Student: How does a binder cover an exposed, greasy ridge while satisfying the charges on either side? That is the problem at this site on a chalcone isomerase domain-containing protein from Burkholderiales.

The target is: MERDMTSKPTPARKTARHLILATLLTAALPGWSAVDIKGAHFNDTYQLANQSLLLNGAGVRVKIIVDVYAAGLYVPHKEHDATALLGQPGAKSLQIVLLRDLTGEDFADAMVKGFRKNNSDNDIAKFQPKIDELHSLMLGFGTVKKGTTIRIDHAPGAGTRVLVEGVQKGSDLAGEDFYNALLRIWLGGSPVDSELKEALLGGK

The starting 74-residue minibinder is: ELPAFLRAFTEEEYASIRVQVLEAFEIEDDDAQKARFRAIGRSLGLSEDQFQELFEHVLEQFRRMGIYIHLPYG

A model of the two together, with the target as the first chain:
């Protein structure tokens, strides 16, 4: 009976408990591909408008030699072709994490320039009121600090939403065609950054 | 405070680097401009991170010299 009075807890029970907790904490589902890039994290899925979107790709906007922002593009189905990607109906999200401080003027100027480079004169004329509204909205950002998350979402039935740190700025800008025209800034024929376009299309 | 590799450049080397940086700023095509800056970094044997540090230091040199460089990072 001496052994029962001094018996230590079975090591296997302590070990099994720690292993179970460690396994649960480290368990990753096969086929999930979250991305960490320049200190920004992009989960491999994103919920928007009752849809589960997939991370199509993520990359860095580089101006000159300076990392400006990381971006991740979420779509209903992964696509490597820009036309096929833009042709998907439904929710989409472009998520931007700033890698340096920028101003609303930086965003507004880049948006207008990129929109004009990547859309026909007829589409520019068609969308001009929405371009102007988005421009004014971006000018109102003031200084946007490094680490700030910006989302450019398409919410089906409502339109384009711009969110800064999860807070919607301005009103919904109606039209899936407008959202696709806006997304051509990154995915069009004259993209803001060719390496970023390749990365958003899943190339790396 | 200044990393050792930045202290290792001579004033003659910094003058050459500043000229190359100013010439690269004149390039209007974004992809071509990035390629030129990357080539400057490679010619100096620097990693991309090291060249980014050098670039920031060179911009500070321009500022101290009274040379204003507008950097639209949008």
């Amino acid at each position: 009976m001496e052994r029962d009075m001094t018996s230590k807890p079975t090591p296997a029970r302590k070990t099994a408990r720690h292993l179970i907790l460690a396994t649960l904490l480290t368990a990753a589902l096969p086929g999930w591909s979250a991305v960490d890039i320049k200190g920004a994290h992009f989960n491999d899925t994103y919920q928007l408008a009752n849809q589960s979107l997939l991370l199509n790709g993520a990359g860095v906007r580089v101006k000159i030699i300076v990392d400006v922002y990381a971006a991740g593009l979420y779509v209903p189905h992964k696509e490597h072709d820009a036309t096929a990607l833009l042709g998907q109906p439904g929710a989409k999200s472009l998520q931007i994490v700033l890698l340096r401080d920028l101003t609303g003027e930086d965003f507004a100027d880049a948006m207008v320039k990129g929109f004009r480079k990547n859309n026909s004169d007829n589409d520019i004329a068609k969308f001009q009121p929405k371009i102007d509204e988005l421009h004014s909205l971006m000018l109102g950002f003031g200084t946007v600090k490094k680490g700030t998350t910006i989302r450019i979402d398409h919410a089906p039935g409502a339109g384009t939403r711009v969110l800064v740190e999860g807070v919607q700025k301005g009103s919904d800008l109606a039209g899936e065609d407008f959202y696709n025209a806006l997304l051509r800034i990154w995915l069009g024929g004259s993209p803001v950054d060719s390496e970023l376009k390749e990365a958003l299309l899943g190339g790396k | 405070e200044l990393p050792a590799f930045l202290r290792a450049f001579t004033e003659e080397e910094y003058a050459s680097i500043r000229v190359q940086v100013l010439e690269a700023f004149e390039i209007e095509d974004d992809d071509a401009q990035k390629a030129r800056f990357r080539a400057i970094g490679r010619s100096l044997g620097l990693s991309e991170d090291q060249f980014q540090e050098l670039f920031e230091h060179v911009l500070e040199q321009f500022r101290r010299m009274g040379i204003y460089i507008h950097l639209p990072y949008g």

Tutor: The ridge is target I64, I65 and V66, met by binder F25, F37 and F55. Beside it, binder D30 pairs with target R61 and K63, and binder K34 with target D193 and E195. All structures and binding outcomes here are computed predictions, not experimental measurements. Each mutant is built on, and compared with, the best design so far, the baseline.

Student: Binder Q33 grazes target K63 and I64, and binder F51 rests on target I65. Is Q33→E + F51→M predicted to be the better binder?

Tutor: No, it is predicted comparable, so the baseline stays. E33 forms a salt bridge with target K63 and meets I64, while M51 only brushes target I65. A gain and a loss may cancel.

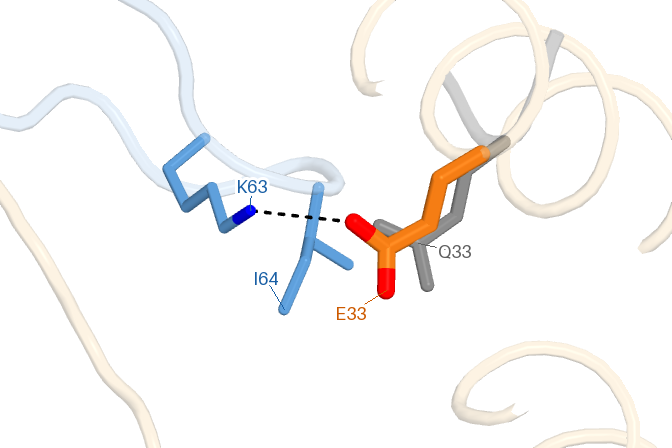
Q33→E near target K63 and I64, with the old side chain gray, the new one orange and target residues blue. These views use one predicted model apiece and draw its polar contacts as dashes; the description keeps to bonds found in a majority of the models.

Student: Binder D30 pairs with target R61 and K63, and binder P72 skims that lysine. Should D30→E + P72→E bind worse?

Tutor: No, it should bind about the same, and neither change is kept. E30 retains target R61, loses K63 and approaches the like-charged D193, while E72 remains peripheral. Binder K34 gains a hydrogen bond to target V62's backbone but nears the positive R61, so effects may offset.

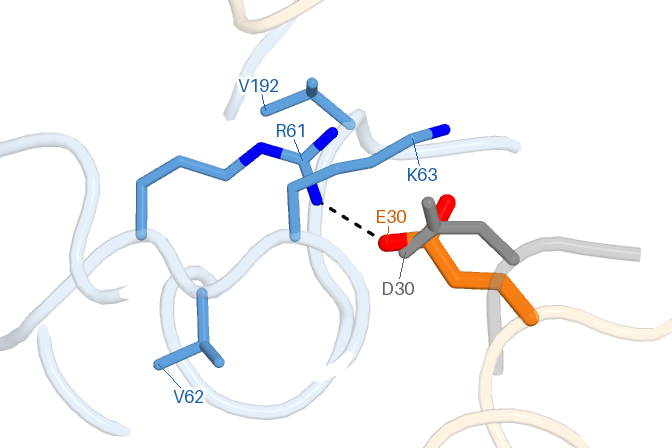
D30→E with target R61, V62, K63 and V192.

Student: Binder L71, in a loop, hardly reaches target I64. Should I expect L71→I to leave binding intact or alter it?

Tutor: Expect it to improve, making this the baseline. I71 sits against target I64, so isoleucine's earlier branching probably places carbon closer to the ridge.

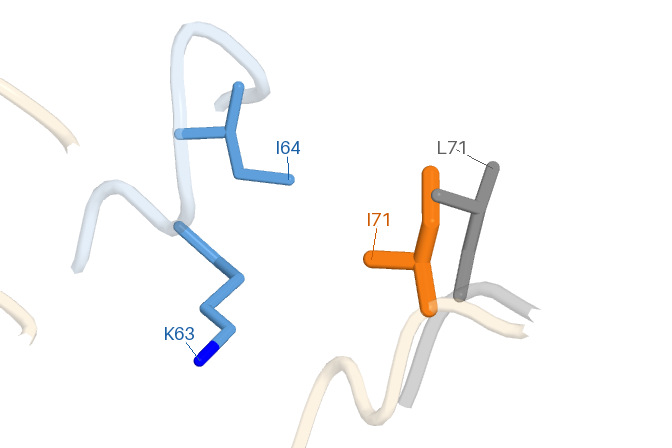
L71→I with target K63 and I64.

Student: In binder helix 4, E48 has no lasting contact and F51 lies on target I65. Is E48→H + F51→M predicted to bind better?

Tutor: Yes, predicted far better, and both changes carry forward. H48 and M51 both contact target I65, and H48 hydrogen-bonds to target D67. Binder D49 now pairs with target K38, though close to D67, and binder Q52 shifts from target I65 to V66. Removing an acid near target D67 plausibly helps, but neither change is isolated.

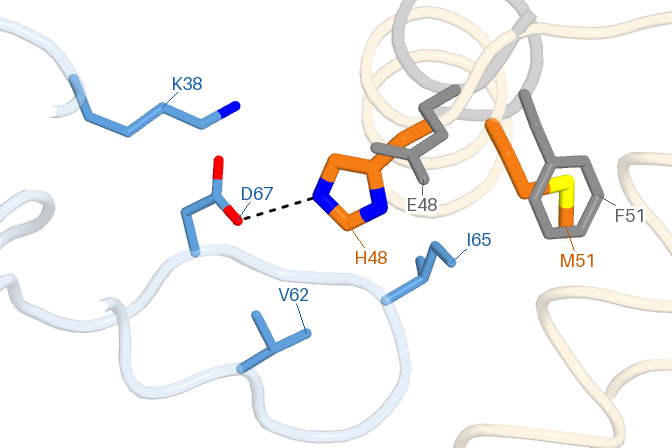
E48→H + F51→M with target K38, V62, I65 and D67.

Student: Binder Y73, near the chain's end, lies against target K63, V66, V68 and R100. Should Y73→H bind worse than the baseline?

Tutor: Yes, it is predicted far worse, so tyrosine stays. H73 only grazes target R100, L102 and D106. The smaller, more polar ring probably cannot cover the valines as tyrosine does.

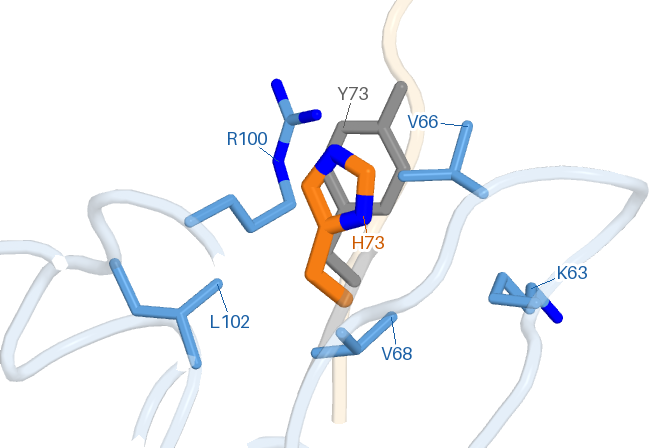
Y73→H with target K63, V66, V68, R100 and L102.

Student: Binder I71 leans on target I64. Should I expect I71→V to affect binding?

Tutor: Expect it to stay intact, with I71 remaining in the baseline. V71 still meets target I64. Valine branches where isoleucine does, suggesting that shape matters more than the extra carbon.

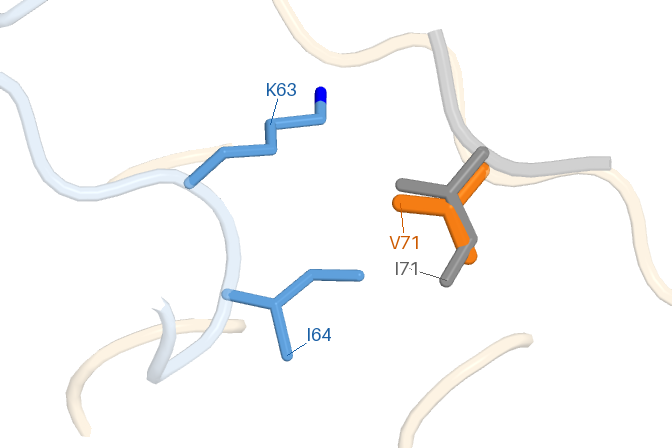
I71→V with target K63 and I64.

Student: Binder D30 bridges target R61 and K63, while binder H48 touches target I65 and hydrogen-bonds to D67. Is D30→E + H48→N the better binder in the prediction?

Tutor: Yes, predicted better, and it becomes the baseline. E30 keeps both salt bridges, N48 keeps target I65 without the hydrogen bond, and binder I71 adds target K63. That hydrogen bond seems dispensable, but the contacts don't show which change helps.

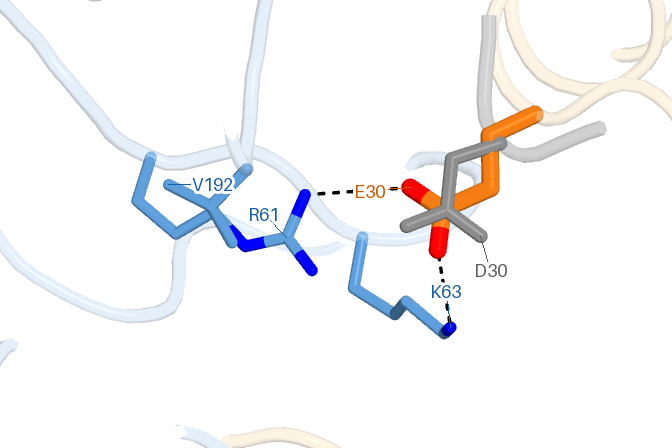
D30→E with target R61, K63 and V192.

Student: Binder M51 contacts target I65. Binder Q52 covers target I65 and V66 and hydrogen-bonds to D67's backbone. Should M51→V + Q52→E bind worse?

Tutor: Yes, far worse by prediction, so it is dropped. V51 still reaches target I65, but binder N48 and E52 lose it. E52 keeps the backbone bond while bringing its charge near target D67. Thinner coverage of the ridge may be the cost, and valine also suits helices poorly.

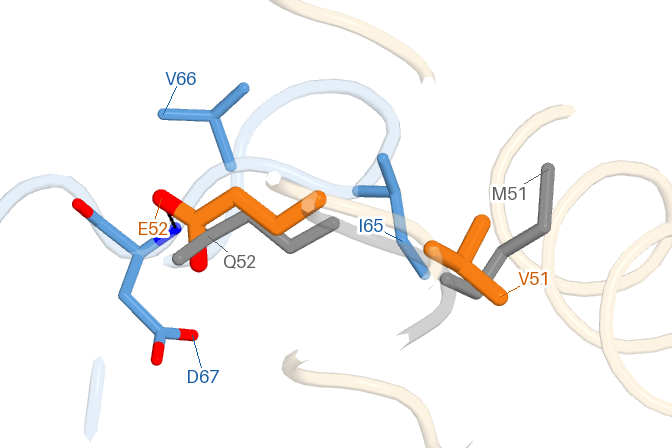
M51→V + Q52→E with target I65, V66 and D67.

Student: Binder V21, in helix 2, has no stable target contact, and binder P72 brushes target K63. Would you expect V21→F + P72→E to preserve binding or shift it?

Tutor: I expect a shift for the worse, so the baseline stands. F21 stays off the target, and E72 pairs with target K113. Binder K34 gains target I64, while binder N48 loses target I65. The bulky ring might disturb the binder's own packing, but the contacts don't settle it.

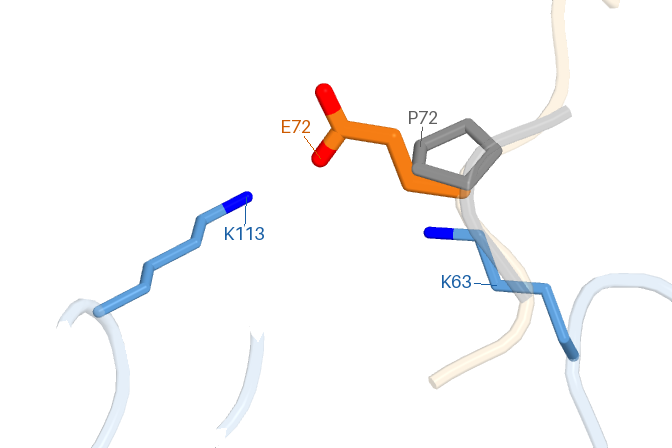
P72→E with target K63 and K113.

Student: Binder D49 pairs with target K38 near D67, and binder E56 with target R100. Is D49→G + E56→W predicted to improve binding?

Tutor: No, it is predicted worse and is set aside. Both salt bridges go, and W56 lies on target V66 and R100. Binder Y73 leaves target V66 for L102, D106 and a hydrogen bond to R100, while binder I71 loses target K63. Lost charge pairs, a displaced loop and glycine's flexibility could each contribute.

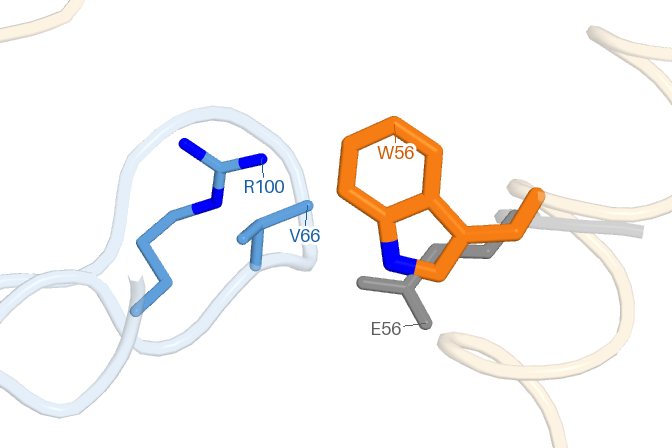
E56→W with target V66 and R100.

Student: In binder helix 2, A24 makes no persistent contact and F25 rests against target I64. Should A24→G + F25→L bind worse?

Tutor: No, it should bind better, and both changes join the baseline. G24 stays off the target and L25 only skims target I64, but binder Q33 and K34 close onto that residue, and binder P72 onto target K63. Less bulk may let these residues settle closer.

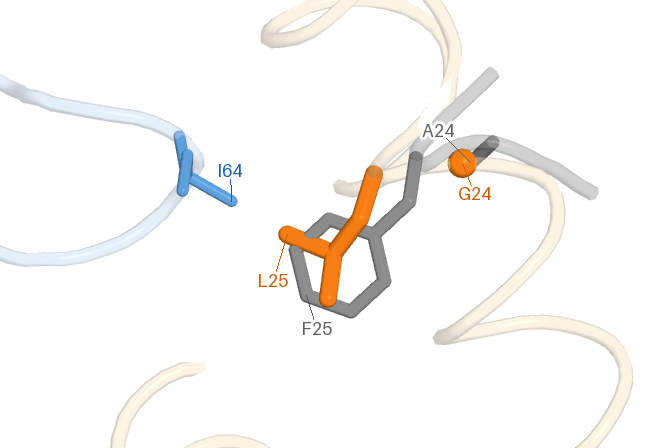
A24→G + F25→L with target I64.

Student: Binder L2 has no regular target partner, while binder Q52 meets target I65, V66 and D67's backbone. Should I expect L2→I + Q52→E to leave binding intact or alter it?

Tutor: Expect it intact, and the baseline holds. I2 makes no lasting contact, and E52 keeps glutamine's contacts despite the nearby charge of target D67. This points toward M51→V, or its combination with E52, as the earlier trouble, though the baseline differs.

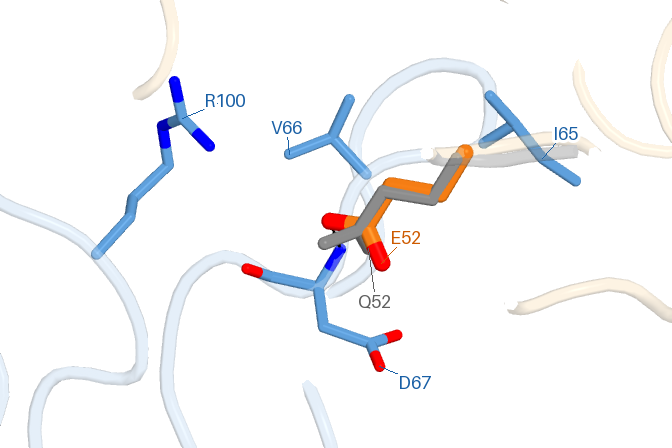
Q52→E with target I65, V66, D67 and R100.

Student: Binder Q33 now touches target I64, and binder P72 target K63. Is Q33→E + P72→E predicted to be better?

Tutor: No, predicted comparable, so neither is adopted. E33 keeps target I64, and E72 trades target K63 for a salt bridge with K113, perhaps an even exchange. Tolerance of E72 here casts suspicion on V21→F in the earlier pair.

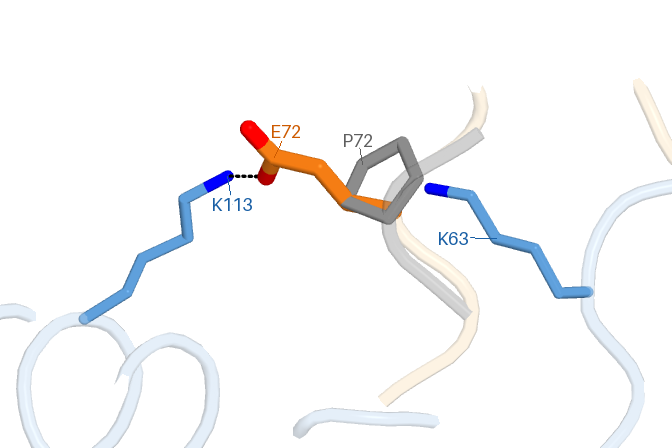
P72→E with target K63 and K113.

Student: Binder Y73 still spans target K63, V66, V68 and R100. Should the Y73→E mutant bind worse?

Tutor: Yes, it should, and tyrosine is retained. E73 pairs with target R100 and touches L102 and D106, but leaves the valines, and binder P72 loses target K63. A salt bridge apparently cannot replace the ring's broad coverage.

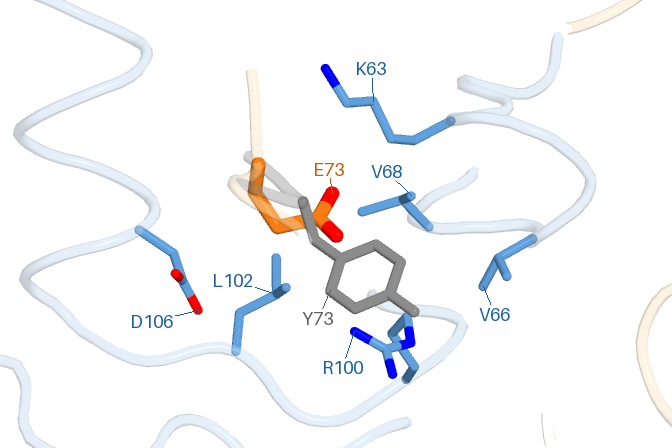
Y73→E with target K63, V66, V68, R100, L102 and D106.

Student: Binder K34, in helix 3, lies along target V62 and I64 and pairs with D193 and E195. Binder I71 contacts target K63 and I64. Should K34→M + I71→W preserve binding or alter it?

Tutor: Predicted binding becomes far worse, so both are discarded. M34 keeps the nonpolar contacts but loses both salt bridges. W71 adds target V66 as binder Y73 loses it, and binder P72 leaves target K63. Unpaired target acids and a crowded binder loop are both plausible causes.

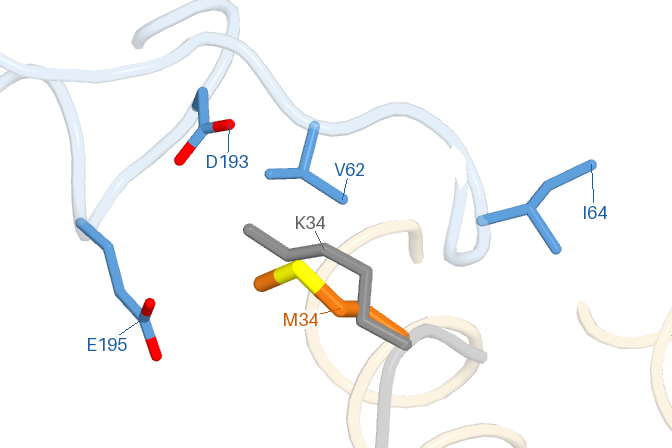
K34→M with target V62, I64, D193 and E195.

Student: In this baseline, binder E56 only brushes target V66 and R100. Is E56→D predicted to be the better binder?

Tutor: No, predicted comparable, so E56 stays. D56 forms a salt bridge with target R100, while binder P72 loses target K63. Competition from water may leave such a bridge worth little.

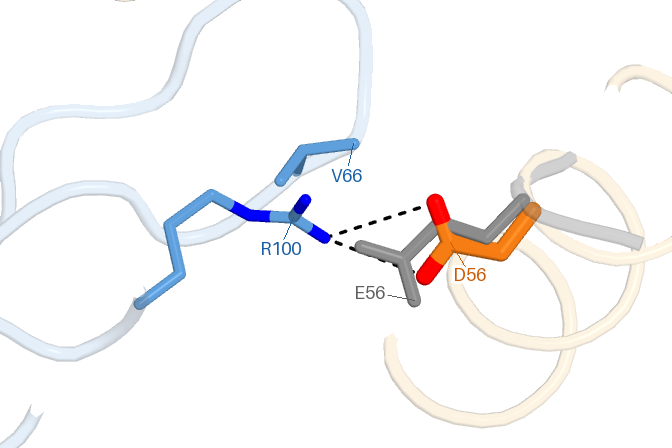
E56→D with target V66 and R100.

Student: Which design ranks best overall?

Tutor: The one carrying A24→G + F25→L + D30→E + E48→N + F51→M + L71→I. It is predicted to bind far better than the start, with a confidently modelled interface.

Its sequence is: ELPAFLRAFTEEEYASIRVQVLEGLEIEDEDAQKARFRAIGRSLGLSNDQMQELFEHVLEQFRRMGIYIHIPYG

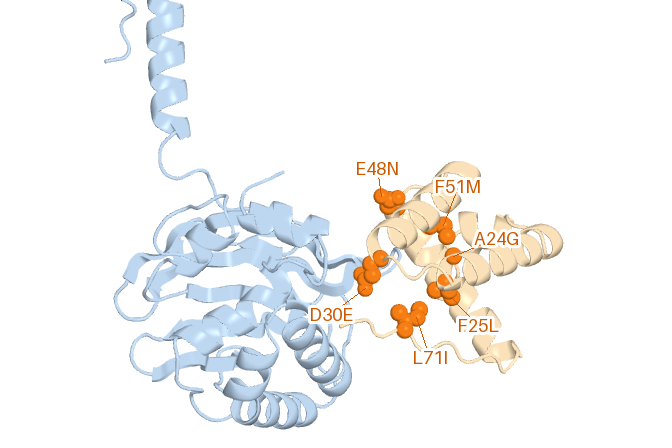
The whole final complex, with the target pale blue, the binder pale orange and side chains that differ from the start as orange spheres.

Student: So what does this target want from a binder?

Tutor: The predictions favor close coverage of target I64, I65 and V66, supplied by binder F37, M51, Q52 and F55, with isoleucine or valine at 71 and tyrosine at 73. They also favor a neutral polar residue at binder 48 and less bulk at 24 and 25, though those changes come only in pairs.

Around the ridge, the favored design matches charges: binder E30 with target R61 and K63, binder K34 with target D193 and E195, binder R38 with target E195, and binder D49 with target K38. Extra peripheral salt bridges bring no clear predicted gain.

On the binder, the predictions argue against histidine or glutamate at 73. With less certainty about individual blame, they also disfavor large aromatics at 21, 56 or 71, valine at 51, and removing the charges at 34 or 49.